A binder at this site had to cover exposed aromatic and small nonpolar side chains on a helix while accommodating the charged residues around them. The target was a phage-related protein from Aromatoleum aromaticum, and the binder an antibody Fv.

Target sequence: MAAGRDLTNYQTTLIIGQMKTLRFVGSSLDDLQDFPADARRAAGFELFAVQRGLMPTDFKPMLAVGPGAYEIRLHVLGEWRVIYVARFEDAVYVLHAFQKKTQKTPKQDIELAARRYKQIGDRT

Starting design: VH: QVQLVQSGPEVKKPGASVKVSCKASGYIFKLYFMSWVRQAPGQGLEWLGWILAYYKATNYAQKFQGRVTMTTDTSTSTASMELRSLRSDDTAVYYCARQEMGLNKWLGPNGLNPFDPWGQGTLVTVSS VL: DIQMTQSPVSLSASVGDRVTITCRASQSVGLELNWYQQKPGRAPKLLIYYASRLHTGGPSRFSGRGSETEFSLTISSLQPEDFATYYCQQNYNMKITFGQGTKLEIK

Co-folded model of the target and the binder:
Amino acid sequence: MAAGRDLTNYQTTLIIGQMKTLRFVGSSLDDLQDFPADARRAAGFELFAVQRGLMPTDFKPMLAVGPGAYEIRLHVLGEWRVIYVARFEDAVYVLHAFQKKTQKTPKQDIELAARRYKQIGDRT
Amino acid sequence: QVQLVQSGPEVKKPGASVKVSCKASGYIFKLYFMSWVRQAPGQGLEWLGWILAYYKATNYAQKFQGRVTMTTDTSTSTASMELRSLRSDDTAVYYCARQEMGLNKWLGPNGLNPFDPWGQGTLVTVSS
Amino acid sequence: DIQMTQSPVSLSASVGDRVTITCRASQSVGLELNWYQQKPGRAPKLLIYYASRLHTGGPSRFSGRGSETEFSLTISSLQPEDFATYYCQQNYNMKITFGQGTKLEIK
Repeated sequence: MAAGRDLTNYQTTLIIGQMKTLRFVGSSLDDLQDFPADARRAAGFELFAVQRGLMPTDFKPMLAVGPGAYEIRLHVLGEWRVIYVARFEDAVYVLHAFQKKTQKTPKQDIELAARRYKQIGDRT
Repeated sequence: QVQLVQSGPEVKKPGASVKVSCKASGYIFKLYFMSWVRQAPGQGLEWLGWILAYYKATNYAQKFQGRVTMTTDTSTSTASMELRSLRSDDTAVYYCARQEMGLNKWLGPNGLNPFDPWGQGTLVTVSS
Repeated sequence: DIQMTQSPVSLSASVGDRVTITCRASQSVGLELNWYQQKPGRAPKLLIYYASRLHTGGPSRFSGRGSETEFSLTISSLQPEDFATYYCQQNYNMKITFGQGTKLEIK
């Protein structure tokens, strides 16, 4: 299924080229799809903005994951996180999706995202 | 249970502006797009644009760029569309219609789901 | 913009007939094509989405087919309540366009 490659008329300075495709590394799509429906919709809107070159409404840089990696922070029926990287020309890569049950992102989630980040580099 | 209820009919003179409102209920308003579509008498459907309250973003059809402004009020779950510099050929029924972001197991994370539901429509008549 | 062209523009048919309406896109839209039914004086209603999926509660006599640039809507056995105008609509690139409509009249 082809991603949208169209220009849009959004009022933003970052939309000059094509909208990037989403690609999901490992089980990240299944994990995202297991969010409660409204949290999944909010994640979808944040990823839609990222596909168009915008930043999420609430985000944190994830330097330990890799260059250009960020964490989308969702506050809909709980605390949800989506780690992604968008610096590659071909796609926005979704690395990990999970529920945050503590104040800090658990080390295991950071390490999983970092491993998946490296998988993108191995393909280039 | 999901409902979109639009404001009543308007009669305007050329050169005026009109604002049509659309009150949503039965869902989390900010998690959906709201599109506006119009239909002139005896004519087909014409998309004017959409607004997303979650991100406060708009996308207008080129024909209406510069003449249309779409806004939302999340505290009342209301979307509004204002069309300025009205002409007689702006006489039409104006619909609001909801769209969901297409992030699901079957369609993937791209694109928009179809319009569902639609408001009842608001007749705007522009005459001298 | 992606232009959507429906054929025919209008159609008269009898109850029980099999009716097919076509929709052509000026460039590929993959499977991102929807069909709406509109009765006089009423708002449009979603009928078919994603080219071939019947909206919940829709009559099974309606089916959609096609991909890329060519799509069709078929009514297998026309009923009196199917008198309406039918619109195709693409949503491939977040910019929306509709076909011009097909008016179906029941003889």

All structures and binding outcomes here were computed, not measured. Binder residues carry H: or L: for the heavy or light chain, and target residues have no prefix. Numbering is sequential along each chain and follows no antibody scheme. Each step edited the parent, the best design up to that point.

## Step 1: H:I28D and H:L107Y

The variant with H:I28D and H:L107Y was predicted to bind worse. H:Ile28 had rested against Asp38, while H:Leu107 had no stable contact. The variant could not be placed reliably on the target. Repulsion between the new aspartate and Asp38 was a plausible cause, though neither edit was tested alone. Both were dropped.

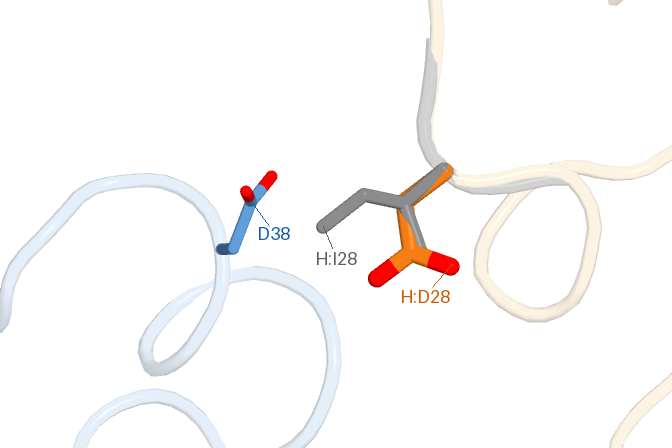
H:I28D beside Asp38, with the variant overlaid on the parent's pose, the old side chain gray, the new one orange and the target blue. The close-ups each come from a single predicted structure, whose polar contacts are dashed; the text goes by what most predictions agree on, which may be fewer bonds.

## Step 2: H:L52F, H:Y55T and H:N110M

H:L52F, H:Y55T and H:N110M together brought a large predicted impairment. In the parent, H:Leu52 lay against Phe45, H:Tyr55 covered Ala49 and Thr57, and H:Asn110 hydrogen-bonded to Gln51. With three contact points altered and no dependable pose, the loss could not be assigned to any one edit. The parent stayed.

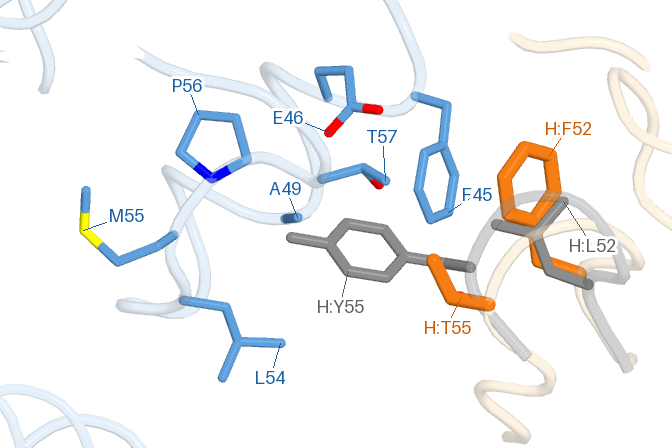
H:Y55T and H:L52F near Phe45, Ala49 and Thr57.

## Step 3: H:L31S

Against H:L31S, the parent was predicted to be by far the better binder, and it was kept. H:Leu31 had spanned Asp38, Arg41, Ala42 and Phe45 along one face of the helix. The variant gave no trustworthy pose, probably because a short, polar serine could not replace that nonpolar cover.

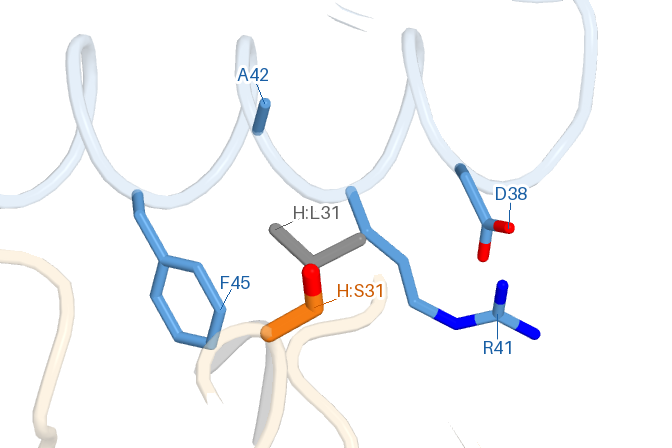
H:L31S overlaid on the parent's pose, with Asp38, Arg41, Ala42 and Phe45.

## Step 4: H:Y54F, H:Y55N and H:T58R

H:Y54F, H:Y55N and H:T58R were expected to lower affinity and were discarded. H:Tyr54 had touched Ala42, Phe45 and Glu46, hydrogen-bonding to the last, while H:Thr58 had no lasting contact. The edits removed that hydroxyl, took away the ring over Ala49 and Thr57, and added a positive charge. The resulting pose was too uncertain to show which mattered.

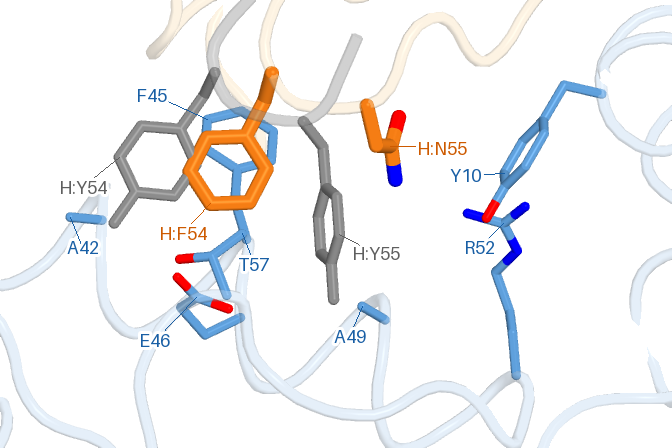
H:Y54F and H:Y55N near Ala42, Phe45, Glu46, Ala49 and Thr57.

## Step 5: H:L52M and H:N110F

With H:L52M and H:N110F, the modelled interface bound better, and the variant became the parent. H:Met52 kept Phe45 and also reached Phe48. H:Phe110 traded the hydrogen bond to Gln51 for packing against Leu22, Gly44, Leu47 and Gln51, a largely nonpolar patch suited to a ring. Added burial probably explained the pair's gain.

The binder also shifted. H:Tyr54 gained Thr57 but lost its hydrogen bond to Glu46, H:Tyr55 gained Leu54, and H:Ile28 and H:Leu31 left Asp38.

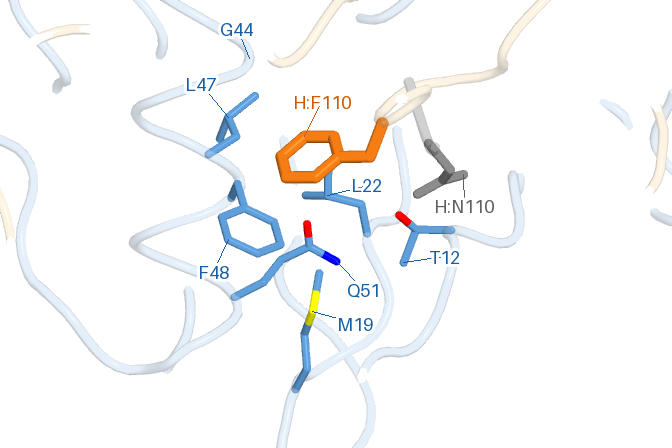
H:N110F among Leu22, Gly44, Leu47, Phe48 and Gln51.

## Step 6: H:Y54F

H:Y54F was a probable wash in the prediction and was not kept. Either ring lay against Phe45 and Thr57. The hydrogen bond to Glu46 was already absent in this parent, which may explain why the hydroxyl was dispensable.

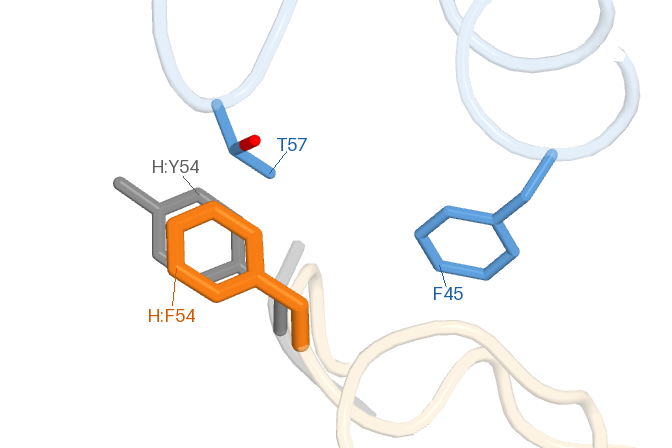
H:Y54F beside Phe45 and Thr57.

## Step 7: H:M101G

H:M101G was predicted to match the parent, which stayed. H:Met101 had packed against Gly44 and Phe48, whereas glycine only grazed Arg41, Gly44 and Phe45 in a shifted pose. The contacts did not explain why losing the side chain cost so little.

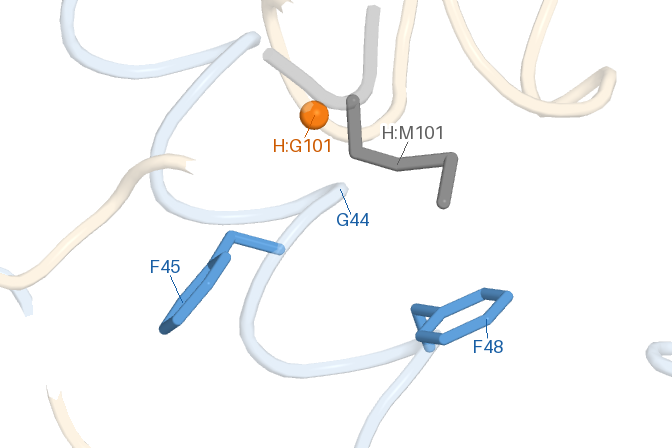
H:M101G facing Gly44, Phe45 and Phe48.

## Step 8: H:F33V

H:F33V was expected to lower affinity and was dropped. H:Phe33 had engaged both Phe45 and Phe48. Valine held no consistent contact and the binder moved, suggesting that the short, branched side chain could not reach this aromatic pair.

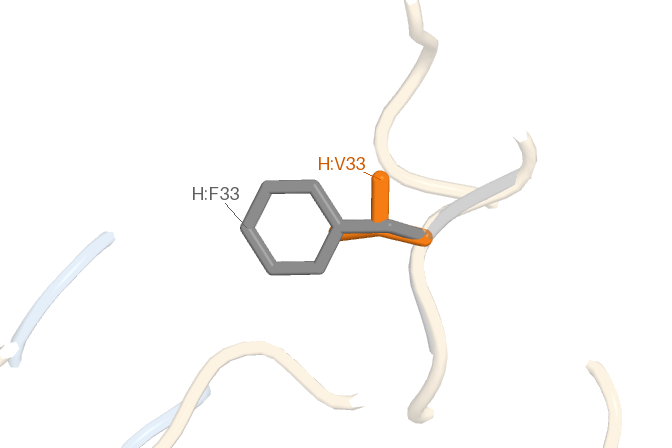
H:F33V with the parent overlaid on the new pose and no target residue near enough to draw.

## Step 9: H:L103Y and L:N93D

The variant with H:L103Y and L:N93D was computed to bind no differently, so the parent remained. H:Leu103 had touched Leu32, and in a shifted pose tyrosine spread over Leu29, Leu32, Gln33 and Arg40. L:Asn93 had brushed Leu14 and Ile16, and aspartate merely brushed Ile15. The wider contact brought the pair no net benefit.

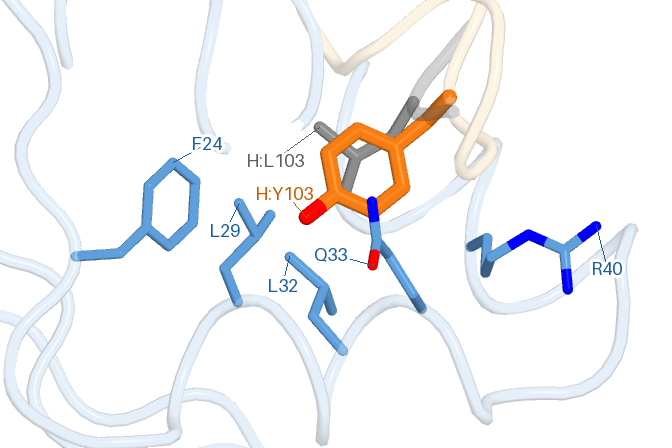
H:L103Y near Phe24, Leu29, Leu32, Gln33 and Arg40.

## Step 10: H:K105R and L:N91Q

H:K105R with L:N91Q was a probable improvement in modelled binding, and both were carried forward. H:Lys105 had leaned on Gln33. As the pose shifted, arginine kept that contact and formed salt bridges with Asp30 and Asp34, as its broad guanidinium group allows. Neither L:Asn91 nor L:Gln91 held a contact, so arginine was the likelier contributor, although it was not tested alone.

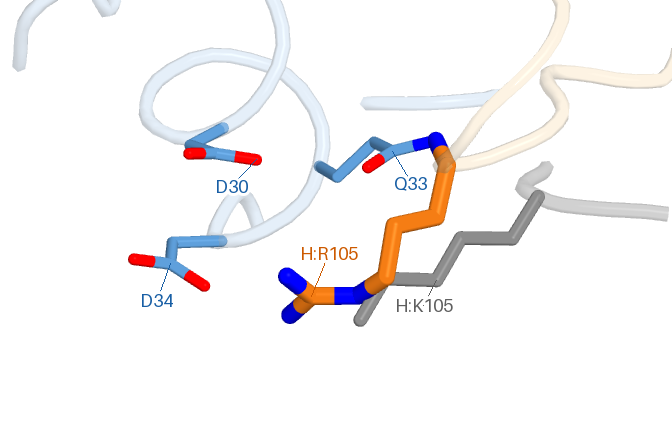
H:K105R beside Asp30, Gln33 and Asp34.

## Step 11: H:L103D

H:L103D was predicted to equal the parent and was not adopted. Aspartate exchanged packing on Leu32 for contact and a salt bridge with Arg40. The binder moved, bringing H:Met101 onto Phe45 while H:Tyr54 lost Phe45 and H:Pro109 lost Phe24. Lost packing and the cost of desolvating a charge may have offset the new bridge.

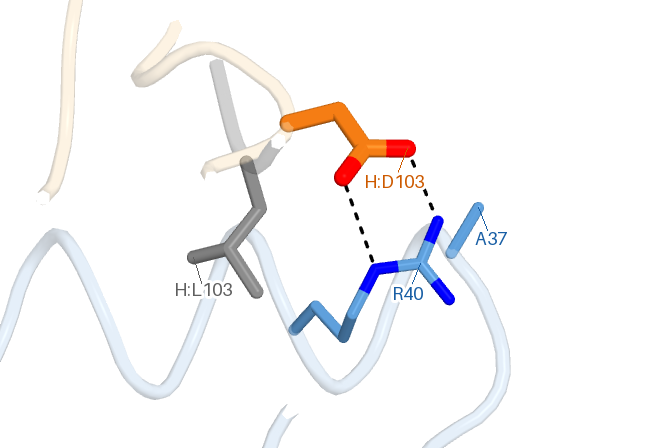
H:L103D near Ala37 and Arg40, with the parent overlaid on the new pose.

## Step 12: H:A57E, H:P109L and L:M94L

H:A57E, H:P109L and L:M94L were expected to raise affinity, and all entered the parent. Where H:Ala57 had no regular partner, glutamate formed a salt bridge with Arg52 and lay against Leu54. H:Leu109 lost proline's contact with Phe24, L:Leu94 preserved methionine's with Phe48, and H:Leu103 picked up Leu29. The new charge pair was the most evident explanation, but the gain belonged to the three edits jointly.

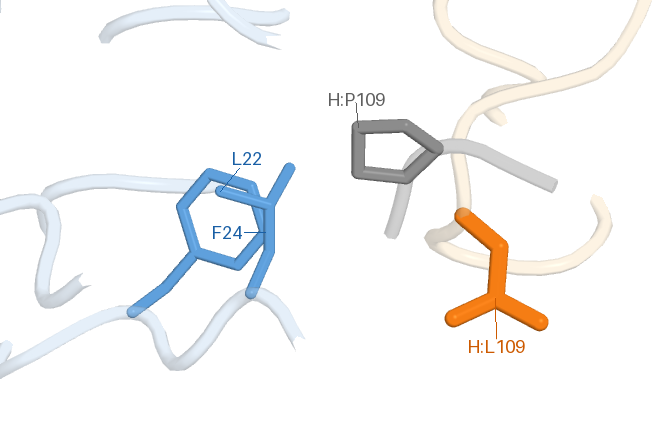
H:P109L near Leu22 and Phe24.

## Step 13: H:M101L and L:N93D

With H:M101L and L:N93D, the modelled interface bound far worse, and both were dropped. H:Met101 had covered Gly44, Phe45 and Phe48. Leucine packed only against Phe48, although its backbone hydrogen-bonded to that of Phe45. L:Asp93 met Leu14, where asparagine had made no stable contact.

Since glycine had been tolerated at H:101, lost packing alone seemed insufficient. A branched side chain may have fitted poorly against the helix, or a charge may have been costly beside Leu14, though L:N93D had been part of a neutral pair in step 9.

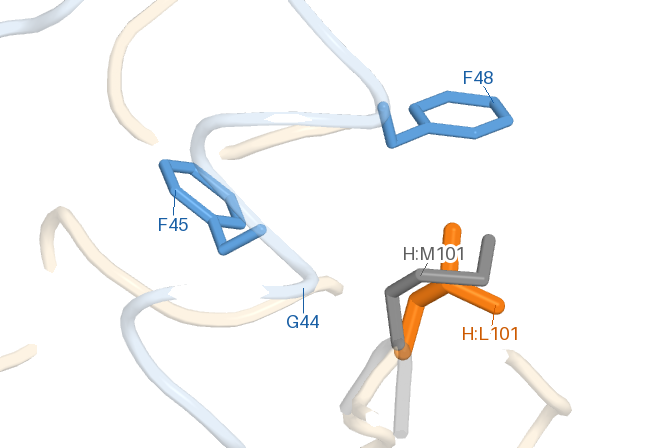
H:M101L facing Gly44, Phe45 and Phe48.

## Step 14: H:L103Y

H:L103Y alone was predicted to outperform the parent and was kept. Leucine had touched Leu29, Leu32, Gln33 and Arg40, but tyrosine settled on Leu22 and Phe24. In the shifted pose, H:Ile28 regained Asp38, and H:Leu31 gained Asp38 and Arg41 while losing Phe45. H:Phe33 and H:Trp50 left Phe48.

In step 9 the same tyrosine had lain elsewhere, with no gain. Its ring may have benefited here from H:P109L having vacated Phe24, but other parent edits and the absence of L:N93D also distinguished the two steps.

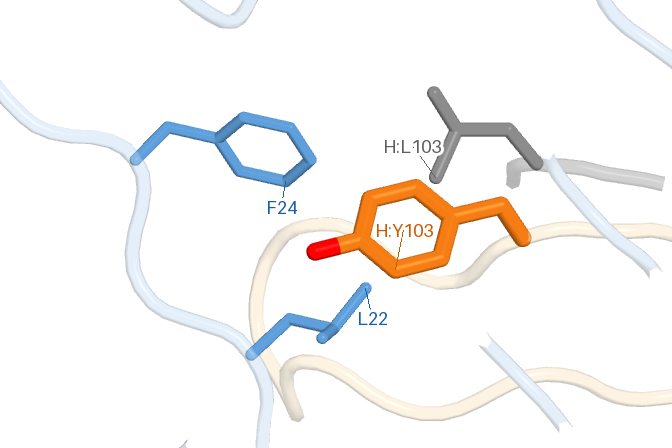
H:L103Y beside Leu22 and Phe24, with the parent overlaid on the new pose.

## The resulting design

The step 14 variant was the best overall, with predicted binding far better than the start. It carried H:L52M, H:A57E, H:L103Y, H:K105R, H:P109L, H:N110F, L:N91Q and L:M94L.

Final design: VH: QVQLVQSGPEVKKPGASVKVSCKASGYIFKLYFMSWVRQAPGQGLEWLGWIMAYYKETNYAQKFQGRVTMTTDTSTSTASMELRSLRSDDTAVYYCARQEMGYNRWLGLFGLNPFDPWGQGTLVTVSS VL: DIQMTQSPVSLSASVGDRVTITCRASQSVGLELNWYQQKPGRAPKLLIYYASRLHTGGPSRFSGRGSETEFSLTISSLQPEDFATYYCQQQYNLKITFGQGTKLEIK

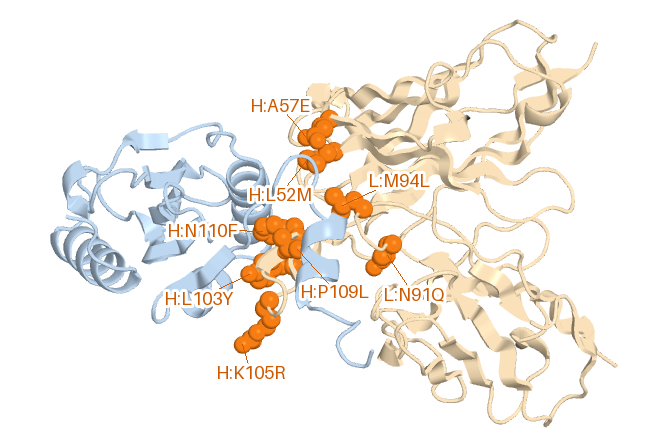
The final complex, with the target pale blue, the binder pale orange and side chains that differ from the start as orange spheres.

## What the target wanted

The predictions favored nonpolar cover over Gly44, Phe45 and Phe48, supplied by H:Phe33, H:Met52, H:Met101 and L:Leu94, with H:Leu31 further along the helix. They also favored aromatic rings near Leu22, with H:Tyr103 reaching Phe24 and H:Phe110 reaching Leu47.

Around that core, the favored design paired target charges with complementary groups. H:Glu100 and H:Tyr32 held Arg41, H:Glu57 held Arg52, and H:Tyr54 and H:Tyr55 hydrogen-bonded to Glu46. Support for H:Arg105 was weaker, because its salt bridges were absent from the final interface.

The predictions argued most directly against shrinking H:Leu31 or H:Phe33. An acid at H:28, small polar residues at H:55 and leucine at H:101 were disfavored only in combined edits. Extra contacts did not always help, and an edit that seemed neutral in one setting merited another try once its neighbors had changed.